Antibody side chains at the surface of a GIY-YIG domain protein

The starting design is an antibody Fv set against a GIY-YIG domain-containing protein from Pseudomonadota. Every structure and binding effect here is inferred by computation, and none has been measured.

Target: MDRARRKALTQFYKLALPPMGIYAVRNLANGRMLVDQSTNLTGALNRHRTELKLGSHRNKALMDDWRAHGDAGFVFEVLEKIEERPEPDFDYKAEMTRLLALWHTRVPPGSAASYL

Starting design: VH: EVQLLESGGGLVQPGGSLRLSCAASGFTFEDFLMSWVRQAPGKGLEWVSSIDRFGLFTYYADSVKGRFTISRDNSKNTLYLQMNSLRAEDTAVYYCARAPGDGSSGGNNEIVWGQGTTVTVSS VL: QAVLTQPASLSASPGASASLTCTLRSGNKDSIYSMYWYQQKPGSPPQYLLRYLSDSHKQQGSGVPSRFSGSKDASANAGILLISGLQSEDEADYYCMIFHSDSQVFGGGTKLTVL

Predicted complex (target, then binder):
């Protein structure tokens, strides 16, 4: 199997399964961010983007900043993906909780740096 | 009173290194994204680099990627720019700039600039 | 990939109005952006004037006279800095800036001469 075919198969596999892990919604104008977990990273980021565009997002501080600065300065990105594990009873939820706690020590919920 | 004071500029040969510092006072430093912006003699403003509140994310203009490193020390209220592999086109006044605040950072939404420090890269 | 274009120079008479344009060219014409404006006099650092996204979402810099105002021309994808009641001290270089993706983008600047 050549290098290009292996790369294509790897990329197809990643697209076929919803990735899970840690993501961020970041305001580049002021450096404030939302850091959270999801079992469907693409879905979570799309939901944030859609709710902000429609003006229906329940996070007041984030919604206010979106209205004040516009969407051009916001970045929606995956911070960490949890790779699929061979162990049949691997606890993905526990791993996500652990990763999120590490991120939240740097961007504490309730602090000025966080939207959470 | 909000103040930003740059230092560390000077004359350096091509390929050399310099480290710029920006001392901040009059505001809660860790609440703000910080940037470096430069201005070559007789030219306009050019964004160089930015760093988030806790240094988790750094951003660079393409012209300086791989050569410059932005950092901050929140315990010392100081922003840094390590400049390596300097070129003649890096000759400029380098300004430290504080990004806009938000309502939770004391209501100060205005961008603040320092006085600048001059870097000259010349043989 | 965003580029901000400003005319290199503009002249206007004392007491008149000057309208400084800043045109955005980018791959995403539907982006919503706040435009930031700065004034720079010779030998001095830039000074923040104001930002403008819309009439409901704008901010005047501290101590900046109300004769400085922002607006947008959506059809031209351009921000506008309006200076009314021009005074001789308004002679300066004016820069626009936006946050775009993970970057900050400056225009090339406009030299305003008050004759």
């Amino acid at each position: 199997m050549d290098r290009a075919r292996r790369k294509a198969l790897t990329q197809f596999y990643k697209l076929a399964l919803p990735p899970m892990g840690i993501y961020a919604v970041r305001n580049l104008a002021n450096g404030r961010m939302l850091v959270d977990q999801s079992t469907n990273l693409t879905g979570a980021l799309n939901r944030h983007r859609t709710e902000l565009k429609l003006g229906s997002h329940r996070n007041k501080a984030l919604m206010d900043d979106w209205r004040a600065h516009g969407d051009a300065g916001f970045v929606f990105e995956v911070l960490e993906k949890i790779e699929e594990r061979p162990e049949p009873d691997f606890d993905y939820k526990a791993e996500m909780t652990r990763l999120l706690a590490l991120w939240h020590t740097r961007v504490p919920p309730g602090s000025a740096a966080s939207y959470l | 009173e909000v103040q930003l004071l740059e230092s560390g500029g000077g004359l350096v040969q091509p390929g050399g290194s310099l480290r710029l510092s920006c001392a901040a006072s009059g505001f809660t430093f860790e609440d703000f994204l910080m940037s470096w912006v430069r201005q070559a003699p007789g030219k306009g403003l050019e964004w160089v680099s930015s760093i988030d509140r806790f240094g988790l994310f750094t951003y660079y203009a393409d012209s300086v990627k791989g050569r410059f490193t932005i950092s901050r020390d929140n315990s010392k209220n100081t922003l840094y720019l390590q400049m390596n592999s300097l070129r003649a086109e890096d000759t400029a006044v380098y300004y430290c700039a504080r990004a806009p605040g938000d309502g939770s950072s004391g209501g100060n939404n205005e961008i603040v600039w320092g006085q600048g420090t001059t870097v000259t890269v010349s043989s | 990939q965003a580029v901000l274009t400003q005319p290199a120079s503009l002249s206007a008479s004392p007491g008149a109005s000057a309208s400084l344009t800043c045109t955005l060219r980018s791959g995403n014409k539907d982006s919503i952006y706040s435009m930031y404006w700065y004034q720079q006099k010779p030998g001095s650092p830039p000074q923040y004037l104001l930002r403008y996204l819309s009439d409901s979402h704008k901010q005047q810099g501290s101590g900046v006279p109300s004769r400085f105002s922002g607006s947008k021309d959506a059809s031209a994808n351009a921000g506008i800095l309006l200076i009314s009641g021009l005074q001789s001290e308004d002679e300066a270089d004016y820069y626009c800036m936006i946050f775009h993706s993970d970057s900050q983008v400056f225009g090339g600047g406009t030299k305003l001469t008050v004759l």

Antibody residues carry HC or LC, for heavy or light chain, and are numbered sequentially along each chain. Unprefixed residues belong to the target.

HC F57 and HC Y59 lie against the target's strands around R26, HC R53 hydrogen-bonds to the backbone of N30 and A112, and HC D102 forms a salt bridge with R32. The light chain follows the stretch from A68 to A72, largely through backbone hydrogen bonds.

Q: What happens with HC F54R and LC D102N?

A: The modelled interface improves greatly, and this becomes the running best. The arginine keeps phenylalanine's contact with A113 and adds a hydrogen bond to the R106 backbone. LC N102 sheds a negative charge and grazes R26 and V75 as well as L28. Either change could be responsible.

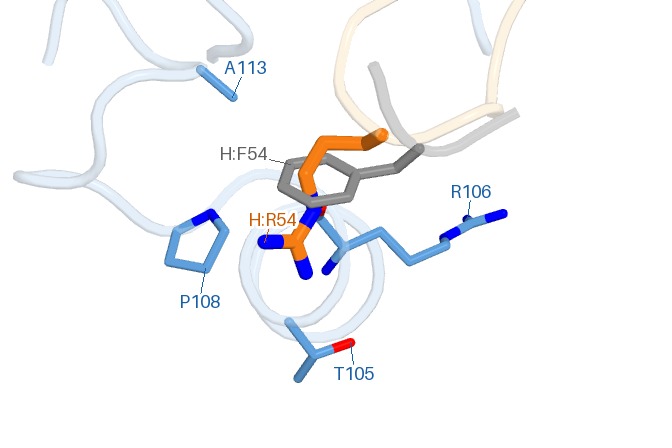
HC F54R near R106 and A113, with the old side chain gray, the new one orange and target residues blue. Here and below, any dashes link polar atoms that lie close in one sampled model; the discussion ignores those that don't recur across predictions.

Q: How do HC R53I and LC H100L fare?

A: Predicted binding is weaker than for the running best. Isoleucine still touches G31 and A113 but cannot make arginine's hydrogen bonds to N30 and A112. That loss probably outweighs the closer contact of LC L100 with A72.

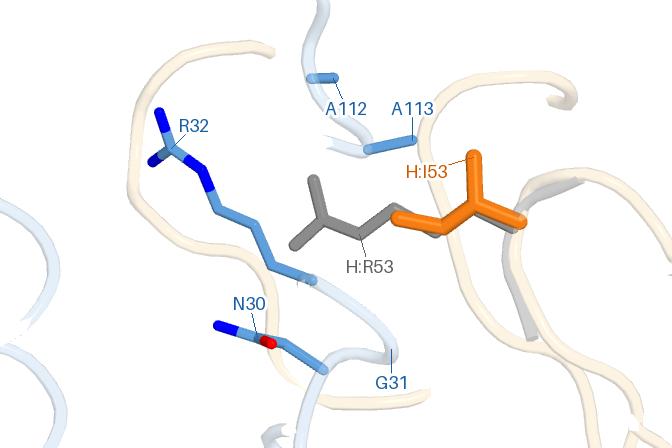
HC R53I beside N30, G31, A112 and A113.

Q: What about LC I32L with LC L53D?

A: The predicted loss is large, and the antibody cannot be placed reliably. In the running best, LC I32 bonds through its backbone to D71 and A72, while LC L53 rests against R67 and G70. Different branching may disturb those bonds, or aspartate may be a poor substitute for nonpolar packing.

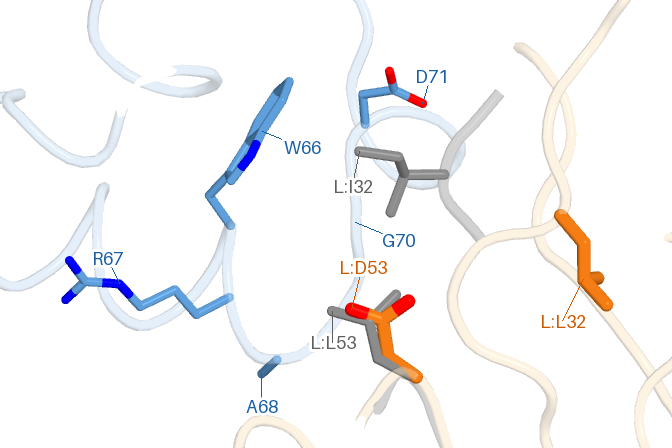
LC I32L and LC L53D overlaid on the earlier pose, near R67, G70 and D71.

Q: What follows from HC D52A and HC F57R?

A: The modelled interface deteriorates sharply, leaving no dependable pose. Both original residues touch M33, and the phenylalanine also covers R26, L79 and W103. A positive charge plausibly suits this mostly greasy patch badly, though the alanine may contribute.

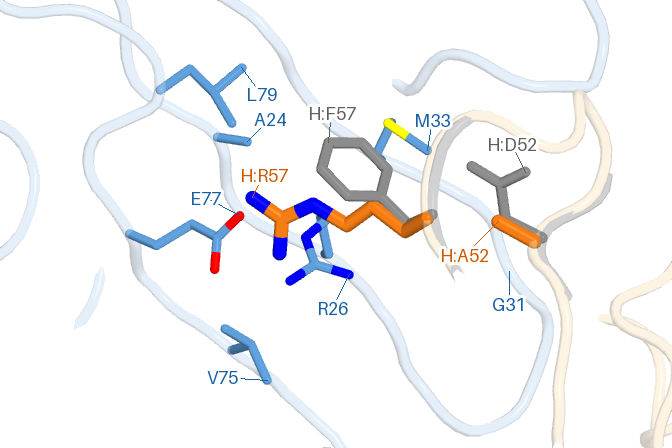
HC D52A and HC F57R on the earlier pose, near R26, M33 and L79.

Q: Suppose HC R53I comes with HC P100V and LC Y33P?

A: Predicted binding is far weaker, with the placement unresolved. Arginine's hydrogen-bonding group is removed again, as is the proline against H69, while a new proline replaces a tyrosine that only brushes the target. Proline restricts the backbone, so both loops may change shape.

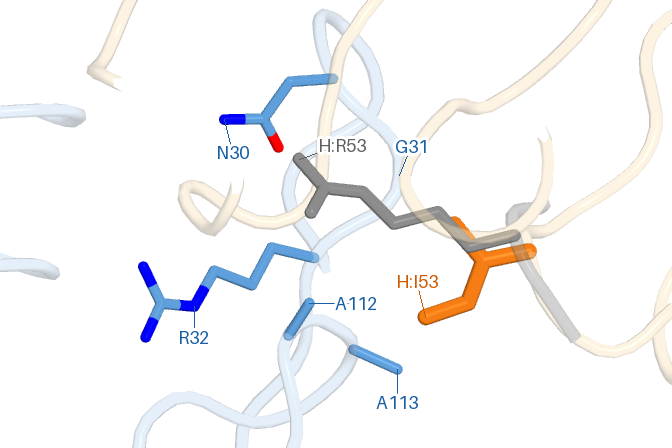
HC R53I superimposed on the earlier pose, near N30 and A112.

Q: Where do HC D102S, LC F99Y and LC N102D lead?

A: To a predicted loss. Serine gives up the salt bridge with R32, a likely cause. The tyrosine keeps phenylalanine's contacts with L28 and A29, and the restored light-chain aspartate only skims L28.

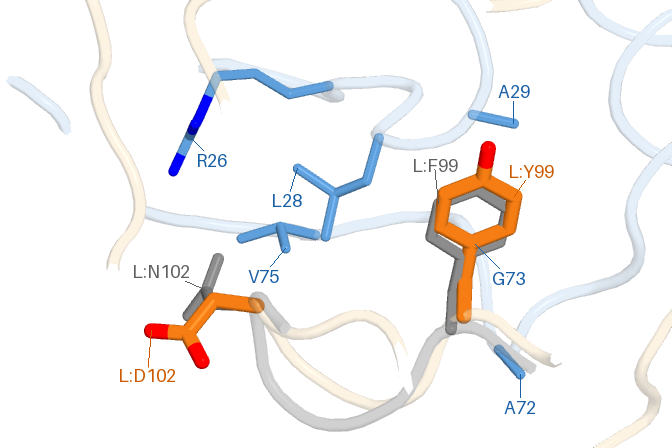
LC F99Y and LC N102D near R26, L28 and A29.

Q: How does a design with LC I32L, LC Y36T and LC N102F compare?

A: Its modelled interface is much worse, and no trustworthy pose emerges. Threonine is probably too short to keep tyrosine's hydrogen bond to H69. The leucine alters a residue bonded to D71 and A72, and the phenylalanine adds bulk near L28, so the cause remains open.

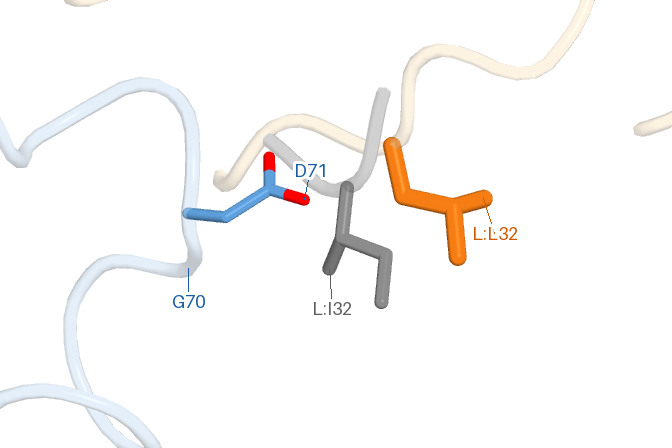
LC I32L laid over the earlier pose, beside G70 and D71.

Q: And HC Y59M, LC S34N and LC Y36F?

A: A large predicted loss follows, with the new contacts uncertain. Replacing the tyrosines removes the hydroxyls available to R26 and H69, and asparagine enlarges a residue tucked against A68 and H69. Lost hydrogen bonds and crowding are both plausible.

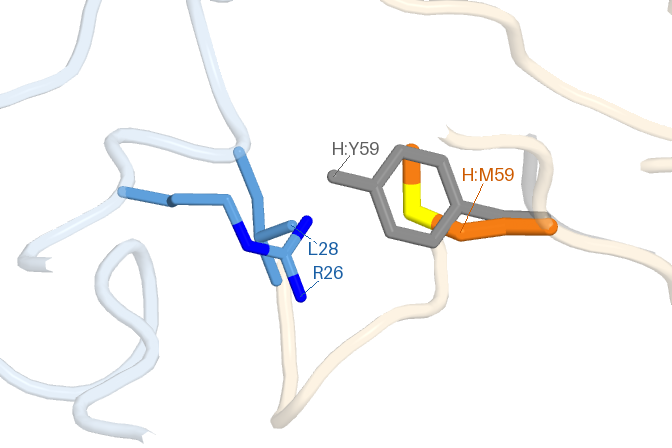
HC Y59M on the earlier pose, beside R26 and L28.

Q: What comes of HC L56T, HC D102Q and LC I32N?

A: Predicted binding weakens greatly, and the complex has no reliable arrangement. Neutral glutamine cannot preserve the salt bridge to R32. Threonine offers R106 less nonpolar surface than leucine does, and asparagine may unsettle the backbone pairing with D71 and A72.

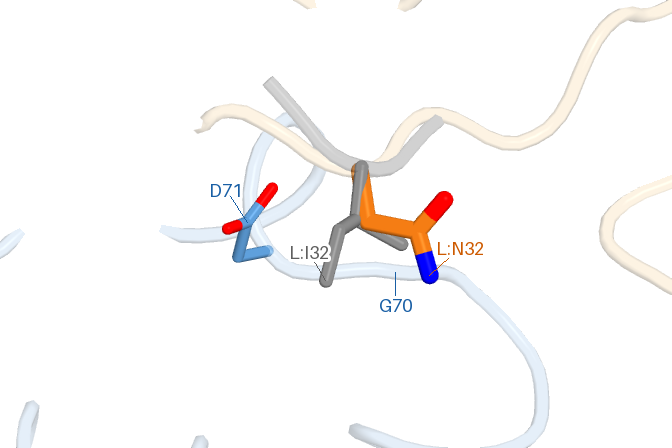
LC I32N beside G70 and D71.

Q: What does HC R54G do alone?

A: The modelled interface improves, giving a new running best. Glycine gives up the contacts with R106 and A113, so arginine's hydrogen bond is evidently dispensable. Nearby, HC D52 gains G31, and HC L56 takes over from HC F57 against W103. Glycine's backbone freedom may let the loop settle better.

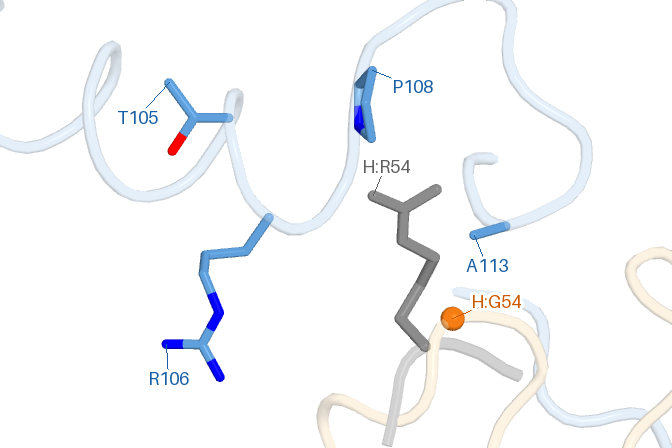
HC R54G near R106, P108 and A113.

Q: What is the effect of HC E30F with HC G103A?

A: It is a predicted gain, and both changes carry forward. Where glutamate has no lasting contact, phenylalanine lies against A112 and A113. Alanine keeps glycine's backbone hydrogen bond to D65 and adds packing against D64 and D65, while HC S104 also reaches D64. Added contact at either site could explain the gain.

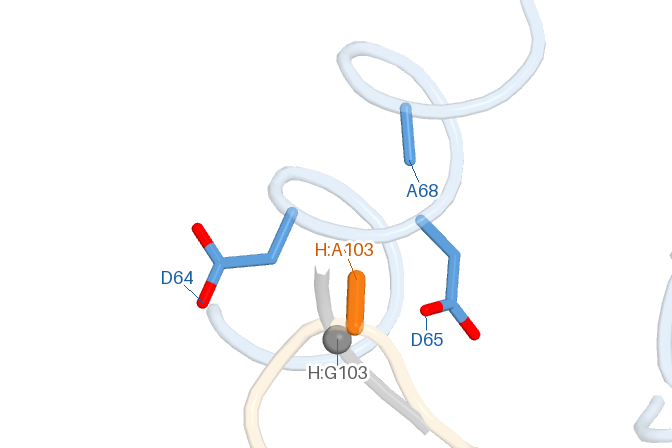
HC G103A beside D64, D65 and A68.

Q: How about HC Y59V and LC F99W?

A: The modelled interface deteriorates badly, and the pose shifts. Valine loses tyrosine's hydrogen bond to R26 and its contact with L28. The bulkier tryptophan meets L28 instead of A29, and heavy-chain packing against H69 and D65 disappears, suggesting that the disturbance spreads.

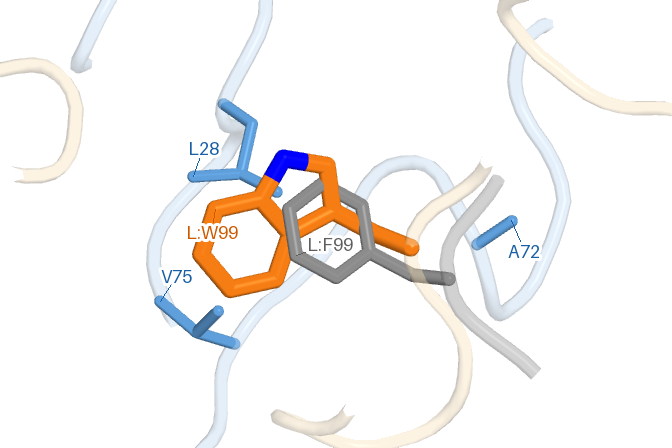
LC F99W near L28, A72 and V75, with the old binder laid onto the new pose.

Q: What if the only change is HC D102P?

A: Predicted binding is much weaker. The R32 salt bridge vanishes, and proline merely brushes N30 and D65. HC F30 also loses A112 and A113, and HC L33 its backbone bond to N30. Both the missing charge and proline's rigidity may matter.

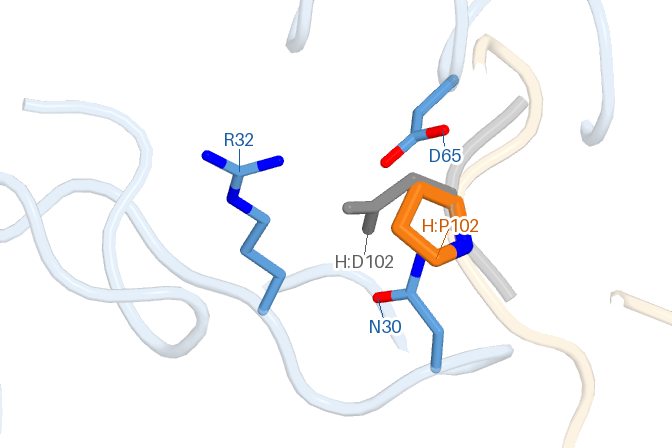
HC D102P near N30, R32 and D65.

Q: What results from HC A99M, LC S31I and LC S34A?

A: Predicted binding is stronger, and this design becomes the running best. LC I31 trades serine's hydrogen bond to D71 for nonpolar contact with A72. LC A34 loses the bond to A68 but keeps its backbone bond and packing with H69. HC M99, like the alanine before it, hardly reaches A29. These contacts do not clearly explain the gain.

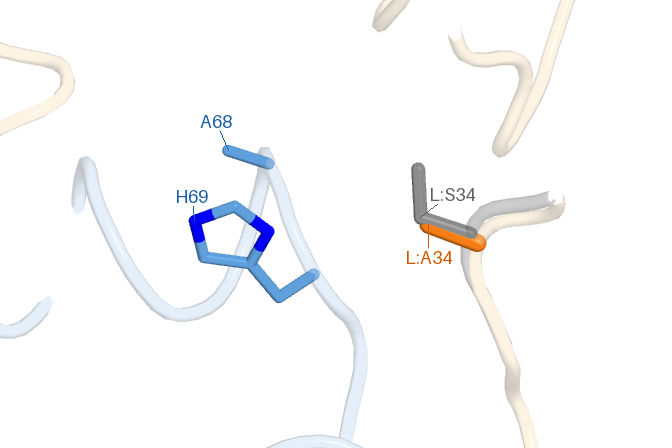
LC S34A beside A68 and H69.

Q: How do HC L33Y, HC L56D and LC F99W fare together?

A: They bring a large predicted loss, with no credible placement. Tyrosine may crowd N30 and G31 where leucine fits, aspartate puts charge where leucine meets W103 and R106, and tryptophan may be too large for L28 and A29. Their separate effects are unknown.

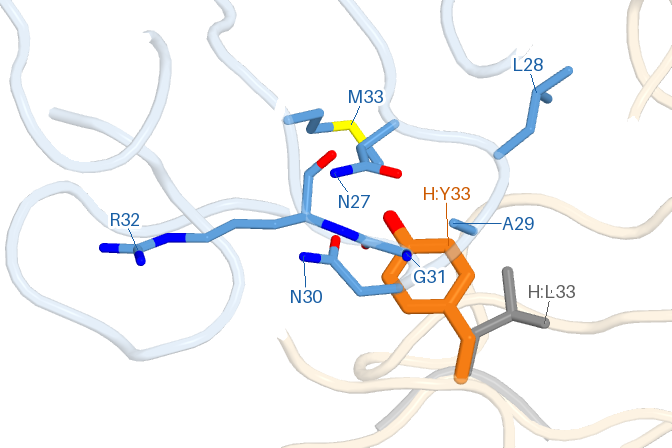
HC L33Y overlaid on the earlier pose, near N30 and G31.

The best design overall carries HC E30F, HC F54G, HC A99M, HC G103A, LC S31I, LC S34A and LC D102N. Its interface is modelled with confidence, and its predicted binding is far stronger than that of the start.

Best design: VH: EVQLLESGGGLVQPGGSLRLSCAASGFTFFDFLMSWVRQAPGKGLEWVSSIDRGGLFTYYADSVKGRFTISRDNSKNTLYLQMNSLRAEDTAVYYCARMPGDASSGGNNEIVWGQGTTVTVSS VL: QAVLTQPASLSASPGASASLTCTLRSGNKDIIYAMYWYQQKPGSPPQYLLRYLSDSHKQQGSGVPSRFSGSKDASANAGILLISGLQSEDEADYYCMIFHSNSQVFGGGTKLTVL

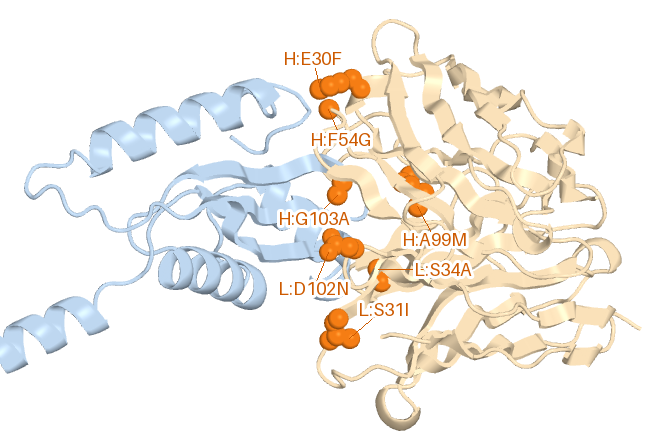
The final complex, with the target pale blue, the binder pale orange and side chains that differ from the start as orange spheres.

The predictions favor keeping a set of polar anchors: HC D102 opposite R32, HC R53 bonded to the backbone of N30 and A112, and the tyrosines HC Y59 and LC Y36 reaching R26 and H69. Around them they favor nonpolar packing from HC L33, HC L56, HC F57 and LC F99, with LC I32 pairing its backbone with D71 and A72.

They also favor small residues at HC G54, HC A103 and LC A34, hydrophobic ones at HC F30 and LC I31, and a neutral amide at LC N102, which bonds to R26 in the best design. Of these, only the glycine is tested alone. The changes to avoid, judged mostly from combinations, are those that strip the polar anchors, put charge against the patch around M33 and W103, enlarge the residues facing L28 to G31, or introduce proline into the contacting loops.